Engineer: The surface in question on ribosomal silencing factor RsfS is a stretch of beta sheet with neighboring loops and helices, where aromatic side chains mix with charged ones. The binder is a 74-residue minibinder.

The target sequence is: MTDQIPQTLEICTEILQSKKAEDLVMMDLREVSDFSDYFLICTANSGPHSRALADAVQEGMKAAGHPPWHIEGYQTQNWILYDFVDLVVHIFQAEARSFYGLERLWGDAPTRTFEEQSSLLESG

The starting binder is: MSREEREEKEEELEDARGSLVRLRRVLRAARRAQEANRGSSAETEQAAVNLIEFLLGMIEETKDRIRELERQLN

Folding the sequences together gives this model.
């Protein structure tokens, strides 16, 4: 069953999974806010992992015709944000993700979690 | 500055201006989330404060980037 999942979200999810992003969560904001359709939130286990995730997302989305805006190394909390208009990607280190609690703030928004080995093809 | 370099900076400036507009919309949404969660839990209320401060910092960084690009293109 193919839901209303935009290609940007599908591409980013696969990239983040392939780079072993931890605790990958999608939040569907379409019914809650007009500012973005989706948040994609994940955890990096280190600064270098965070940069590797960010670089991979930037490269893959740029190749797909969606150049991002990003704030790298913001305030040394290792919270990297990429804005793709209909999708905002959040790459946190674990402490920052817990501290900012975005998932609690929009707890009423529908969410979906992804497994690390969720490389199952939806077409197959 | 070369034509290619100037064109690249003009594109970056346009992107930064668009990002600033979007950040202000996200900030407005965060302030609404803060209001909606007033009185829920201290942890959730603090999360709203932290998010708003993060967004304000990003807005200031973006404004600084815009000013720098405007200087370089002048």
């Amino acid at each position: 069953m193919t839901d209303q999942i935009p290609q940007t979200l599908e591409i980013c999810t696969e990239i983040l999974q392939s780079k072993k992003a931890e605790d990958l969560v999608m939040m569907d904001l379409r019914e809650v806010s007009d500012f973005s359709d989706y948040f994609l939130i994940c955890t990096a286990n280190s600064g270098p992992h965070s940069r590797a995730l960010a670089d991979a997302v930037q490269e893959g989305m740029k190749a797909a015709g969606h150049p991002p805006w990003h704030i790298e190394g913001y305030q040394t909390q290792n919270w990297i944000l990429y804005d793709f208009v209909d999708l905002v990607v959040h790459i946190f280190q674990a402490e920052a993700r817990s501290f900012y609690g975005l998932e609690r703030l929009w707890g009423d928004a529908p969410t979906r979690t992804f497994e690390e080995q969720s490389s199952l093809l939806e077409s197959g | 500055m070369s034509r290619e370099e100037r064109e690249e900076k003009e594109e970056e400036l346009e992107d930064a201006r668009g990002s600033l507009v979007r950040l202000r919309r996200v900030l407005r949404a965060a302030r609404r989330a803060q209001e909606a969660n007033r009185g829920s839990s201290a942890e959730t209320e603090q999360a709203a404060v932290n998010l708003i401060e993060f967004l304000l910092g990003m807005i200031e960084e973006t404004k600084d980037r815009i000013r720098e690009l405007e200087r370089q293109l002048n």

Analyst: The structures are all modeled, so every effect on binding is a prediction, not a measurement. Each mutant is compared with the template, the best design so far. The starting binder has no reliable placement on the target.

Engineer: What does isoleucine in place of Ala48 do, in the binder's second helix?

Analyst: It is computed to be unfavorable. Neither version docks convincingly, so no contacts explain the cost of the larger side chain.

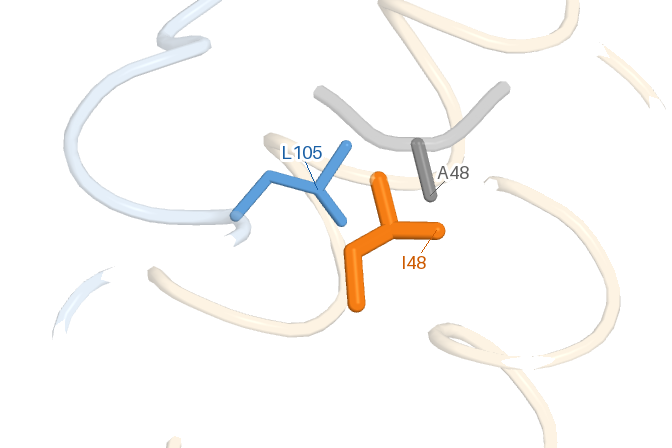
Isoleucine (orange) in place of binder Ala48 (gray), with target Leu105 (blue). Here and below, any dashes link polar atoms that lie close in one sampled model; only those that persist from model to model count as bonds in the text.

Engineer: And tryptophan in place of Thr44 with valine in place of Met58, on that same helix?

Analyst: The pair is predicted to be damaging. With a large ring added and a flexible side chain shortened, the binder's position remains uncertain.

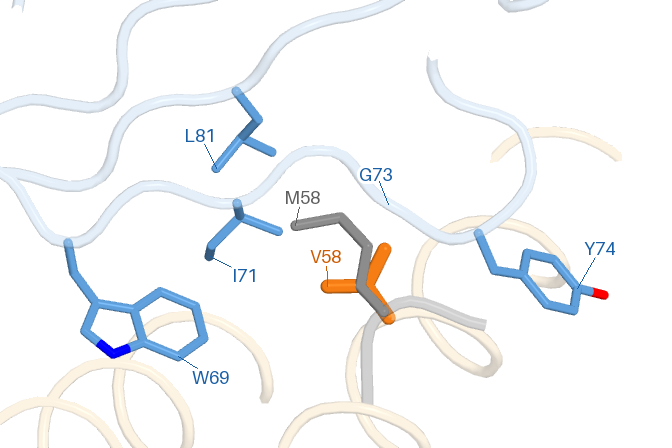
Valine in place of Met58, with target Trp69, Ile71, Tyr74 and Leu81.

Engineer: What about isoleucine in place of Ala33, tyrosine in place of Asn50 and tryptophan in place of Phe54?

Analyst: This mutant is computed to be unfavorable. Extra hydrophobic bulk on both helices produces no dependable interface.

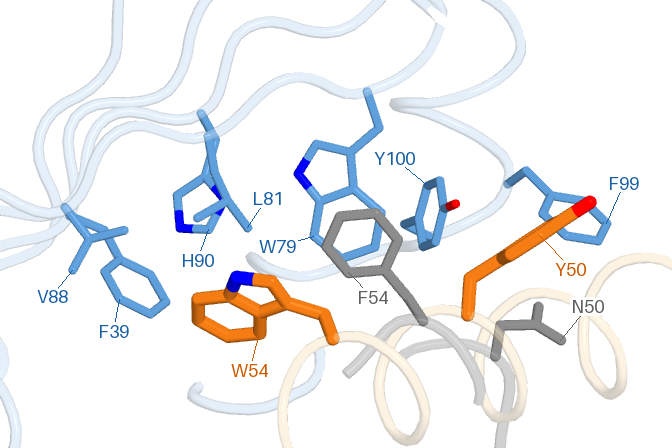
Tryptophan in place of Phe54 and tyrosine in place of Asn50, with target Trp79, Phe99 and Tyr100.

Engineer: How does glutamine in place of Ala47 fare?

Analyst: It is predicted to be neutral. A long amide here on the second helix leaves the docking unresolved, and the template stays.

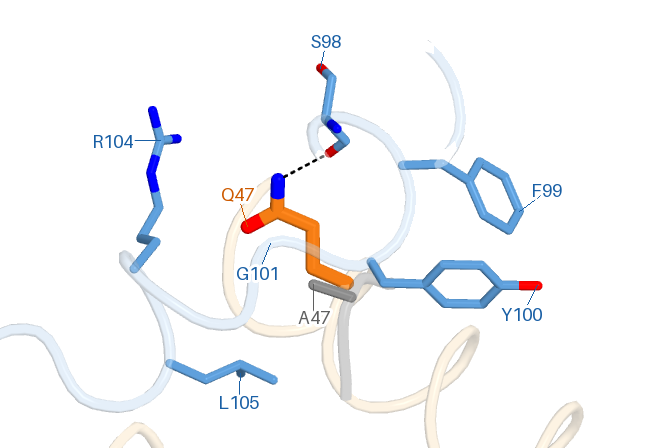
Glutamine in place of Ala47, with target Ser98, Phe99 and Arg104.

Engineer: Take valine in place of Ala48, phenylalanine in place of Asn50 and tyrosine in place of Thr62.

Analyst: Together they are predicted to be damaging. The second helix grows more hydrophobic without finding a definite seat.

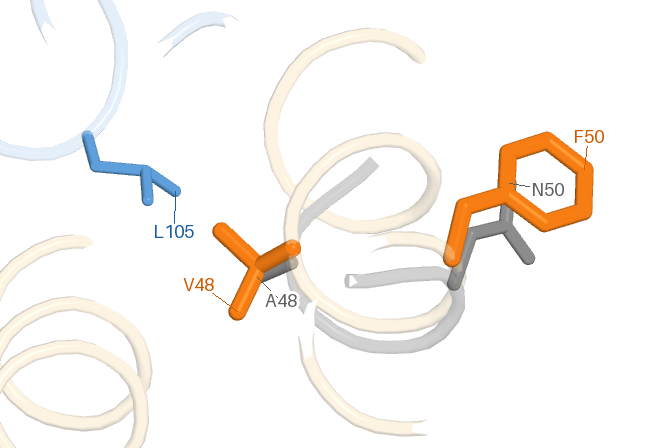
Phenylalanine in place of Asn50 and valine in place of Ala48, with target Leu105 and the old binder overlaid on the new pose.

Engineer: What about tyrosine in place of Arg22 and isoleucine in place of Asn50?

Analyst: They are predicted to be tolerated, without gain, although a defined pose appears. Binder Tyr22, on the first helix, lies against target His70, Glu72, Leu81 and Asp83, hydrogen bonding to the last. Binder Ile50 meets target Phe99 and Tyr100. Neither change is kept.

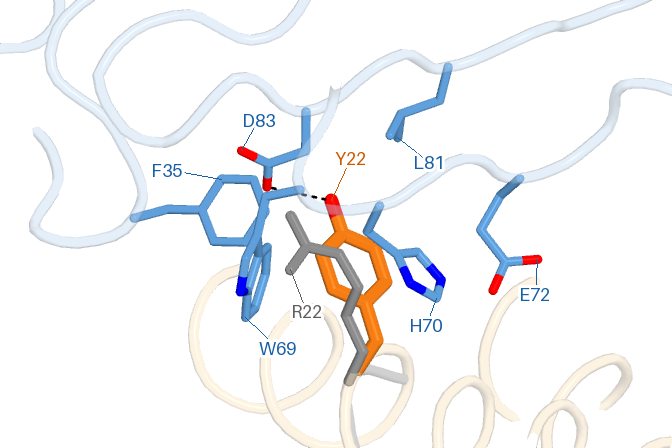
Tyrosine in place of Arg22, with target His70, Glu72, Leu81 and Asp83 and the old binder overlaid on the new pose.

Engineer: And asparagine in place of Ala33 with valine in place of Leu51?

Analyst: That combination is computed to be unfavorable. One site becomes polar and the other smaller, but without a trustworthy pose the cause is unclear.

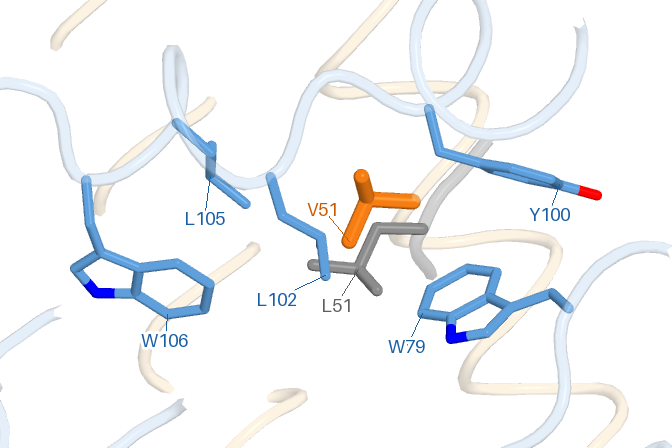
Valine in place of Leu51, with target Trp79, Leu102, Leu105 and Trp106.

Engineer: What does isoleucine in place of Met58 do?

Analyst: Its effect is computed to be neutral. The branched side chain does not settle the binder, and methionine stays.

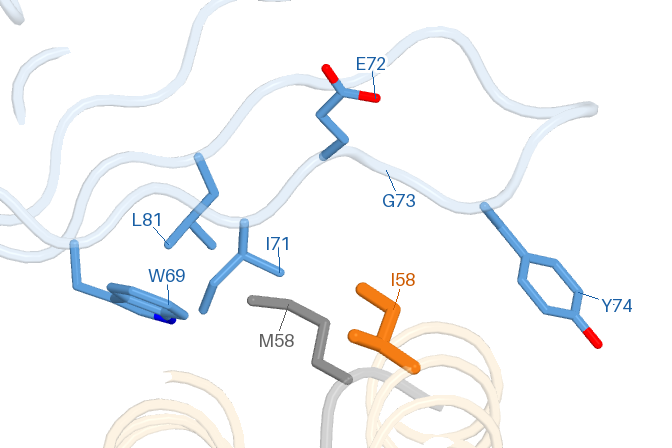
Isoleucine in place of Met58, with target Trp69, Glu72 and Tyr74.

Engineer: How about aspartate in place of Phe54?

Analyst: It is predicted to be tolerated, though it is not adopted. With neither version reliably docked, trading a ring for a charge says little about this site.

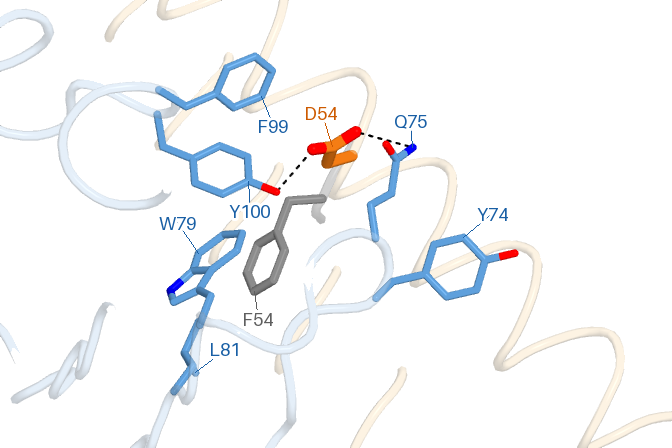
Aspartate in place of Phe54, with target Trp79, Phe99 and Tyr100.

Engineer: Consider histidine in place of Leu23, alanine in place of Val26 and tyrosine in place of Ala33.

Analyst: These first-helix changes are predicted to be damaging as a group. No credible interface emerges to tell their effects apart.

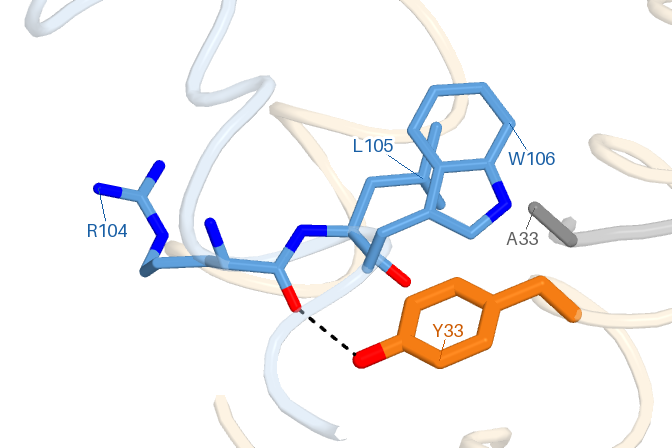
Tyrosine in place of Ala33, with target Arg104, Leu105 and Trp106.

Engineer: What about asparagine in place of Ala47?

Analyst: This change is computed to be favorable, and the mutant becomes the template. The binder now has a defined pose, with its Asn47 hydrogen bonding to the backbone of target Ser98 and Phe99, and to Arg104. It also nestles against target Tyr100, Gly101 and Leu105. Glutamine offers the same amide without the benefit, which suggests that asparagine's shorter reach fits this backbone.

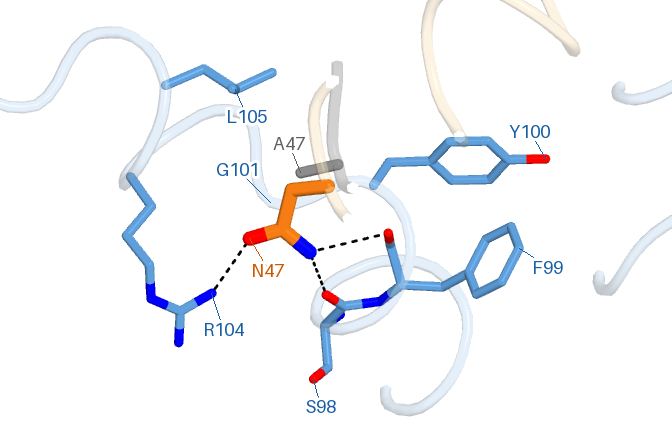
Asparagine in place of Ala47, with target Ser98, Phe99, Tyr100 and Arg104.

Engineer: And isoleucine in place of Thr44 with aspartate in place of Asn47?

Analyst: The pair is predicted to be severely damaging, and the docking becomes uncertain. Binder Thr44 only grazes target Arg104 and Leu105, whereas binder Asn47 bonds to the target backbone. Aspartate's side chain cannot donate hydrogen bonds to backbone carbonyls, a plausible cause, though isoleucine may contribute.

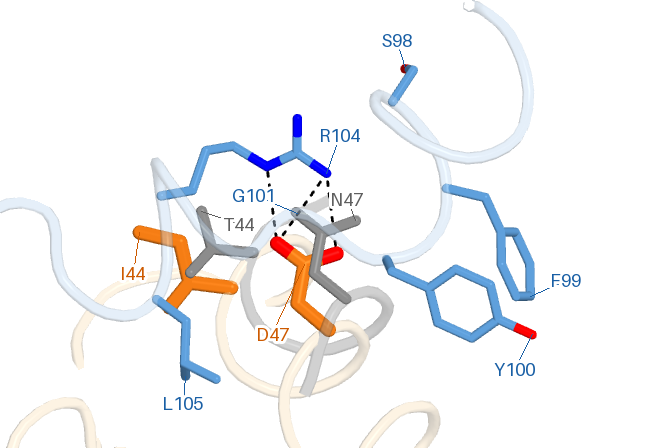
Aspartate in place of Asn47 and isoleucine in place of Thr44, with target Ser98, Phe99, Arg104 and Leu105.

Engineer: What comes of tryptophan in place of Asn37, isoleucine in place of Asn50 and tyrosine in place of Phe54?

Analyst: The result is computed to be strongly unfavorable, with no clear placement. In the template, Asn37 bonds to the backbone of target Leu105, and Asn50 to that of target Phe99. Binder Phe54 touches target Gly73, Trp79 and Tyr100. Losing the amides may matter, but Ile50 is tolerated alongside Tyr22 in the starting binder, so its effect may depend on context.

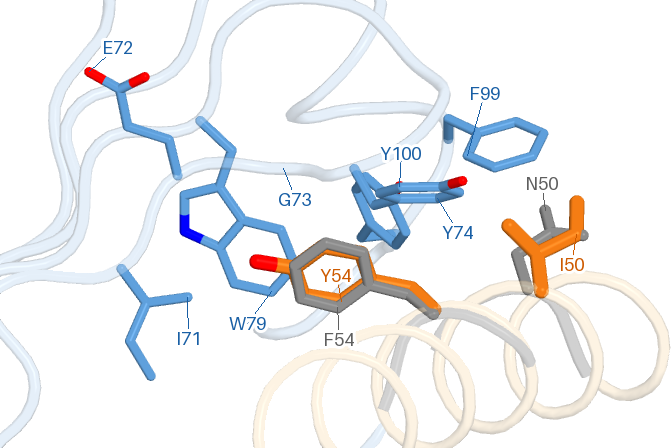
Tyrosine in place of Phe54 and isoleucine in place of Asn50, overlaid on the template's pose, with target Trp79, Phe99 and Tyr100.

Engineer: Take histidine in place of Arg22, aspartate in place of Glu43 and aspartate in place of Asn47.

Analyst: This mutant is predicted to be highly damaging and loses its defined pose. The template's Arg22 forms salt bridges with target Asp37 and Asp83, and its Glu43 with target Arg104. Shorter side chains may not reach those partners. Binder Asp47 is again a suspect, though not isolated.

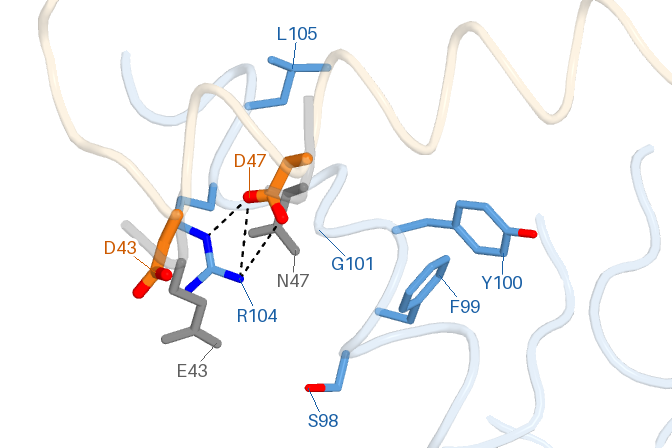
Aspartate in place of both Asn47 and Glu43, with target Ser98, Phe99 and Arg104.

Engineer: How about phenylalanine in place of Val26 and leucine in place of Ala33?

Analyst: Together they are predicted to be strongly advantageous, and both enter the template. Binder Val26 has no consistent contact, while Phe26 reaches target Phe35, Phe39, Trp79, Leu81 and Trp106. Binder Leu33 keeps alanine's contact with target Trp106 and adds Leu105. Filling this hydrophobic surface probably explains the gain, though the credit cannot be divided. Elsewhere, binder Ser19 meets target His70, and binder Arg22 engages target Phe35 as binder Ala29 leaves it.

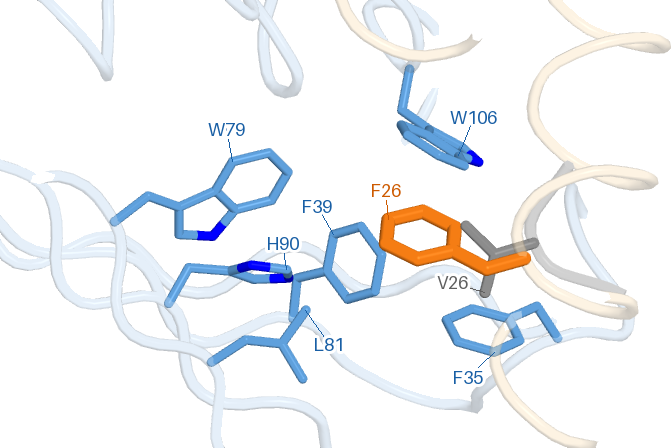
Phenylalanine in place of Val26, with target Phe35, Phe39, Trp79, Leu81 and Trp106.

Engineer: What does histidine in place of Phe54 do?

Analyst: It is computed to be neutral, so the template stands. Histidine preserves the ring contacts with target Trp79 and Tyr100 and adds a hydrogen bond to the latter. Binder Phe26 also picks up target His90, and binder Met58 target Glu72. The cost of burying a more polar ring may offset these additions.

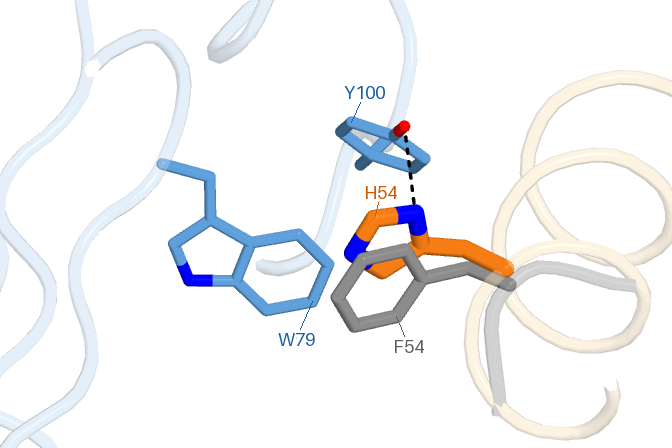
Histidine in place of Phe54, with target Trp79 and Tyr100.

Engineer: And serine in place of Arg22, aspartate in place of Phe26 and asparagine in place of Glu43?

Analyst: That set is computed to be very unfavorable, leaving no dependable docking. It removes the binder's salt-bridge partners for target Asp83 and Arg104, and puts a charge where a ring lies among hydrophobic residues. Any of these could contribute.

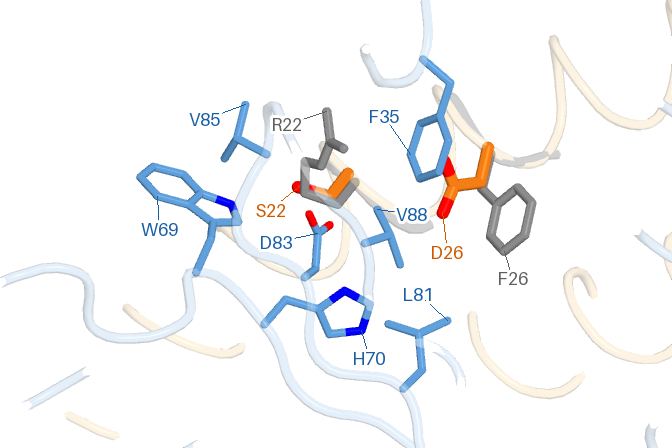
Serine in place of Arg22 and aspartate in place of Phe26, overlaid on the template's pose, with target Phe35, Leu81 and Asp83.

Engineer: Consider arginine in place of Glu8, alanine in place of Ser19 and histidine in place of Phe54.

Analyst: The combination is predicted to be advantageous and becomes the template. Binder position 8 makes no lasting contact with either charge, and Ala19 rests against target His70 as serine does. Binder His54 again bonds to target Tyr100, and the contacts with target His90 and Glu72 return. Since histidine alone is neutral, the gain presumably needs at least one of the other changes, but the contacts do not explain it.

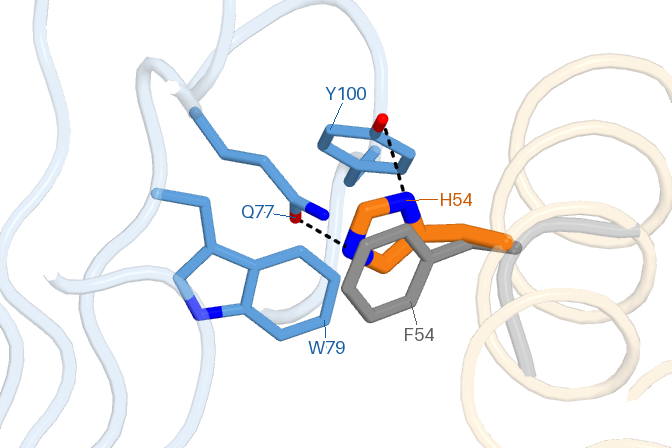
Histidine in place of Phe54, with target Gln77, Trp79 and Tyr100.

Engineer: What about valine in place of Glu43?

Analyst: It is predicted to be tolerated, with no gain, and is not kept. Valine still leans on target Arg104 but loses the salt bridge, suggesting that this charge pairing is dispensable.

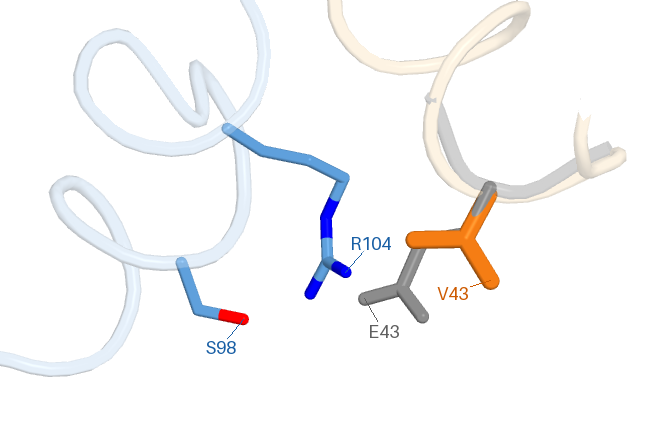
Valine in place of Glu43, with target Ser98 and Arg104.

Engineer: Which design is best overall?

Analyst: The one carrying Arg8, Ala19, Phe26, Leu33, Asn47 and His54. It is computed to be far more favorable than the start, with a confidently modeled interface.

Its sequence is: MSREERERKEEELEDARGALVRLRRFLRAARRLQEANRGSSAETEQNAVNLIEHLLGMIEETKDRIRELERQLN

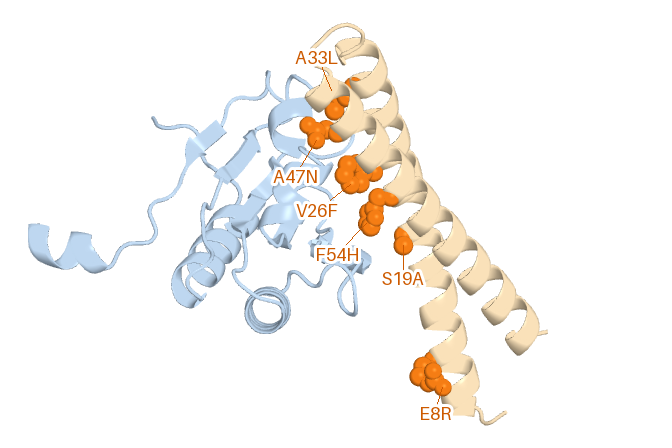
The final complex, with the target pale blue, the binder pale orange and side chains that differ from the start as orange spheres.

Engineer: So what does this target want from a binder?

Analyst: On the binder's first helix, the predictions favor an aromatic ring at 26, against target Phe35, Phe39, Trp79, Leu81 and Trp106, together with leucine at 33, against target Leu105 and Trp106. Arginine at 22 pairs with target Asp83 and bonds to the backbone of target Phe35 and Val85.

On the second helix, they favor a short amide at 47 for the backbone of target Ser98 and Phe99, the only gain traced to a single change. Binder Asn50 extends that bonding, while binder Leu51 sits against target Trp79, Leu102, Leu105 and Trp106. Position 54 accepts phenylalanine or histidine beside target Trp79 and Tyr100, and 43 accepts glutamate or valine.

The predictions disfavor mutants with aspartate at 26 or 47, a short side chain at 22, or both amides at 37 and 50 removed, though each warning comes from combined changes. Hydrophobic bulk alone is not enough: it appears to help where a docked binder can set it against the target's own nonpolar surface.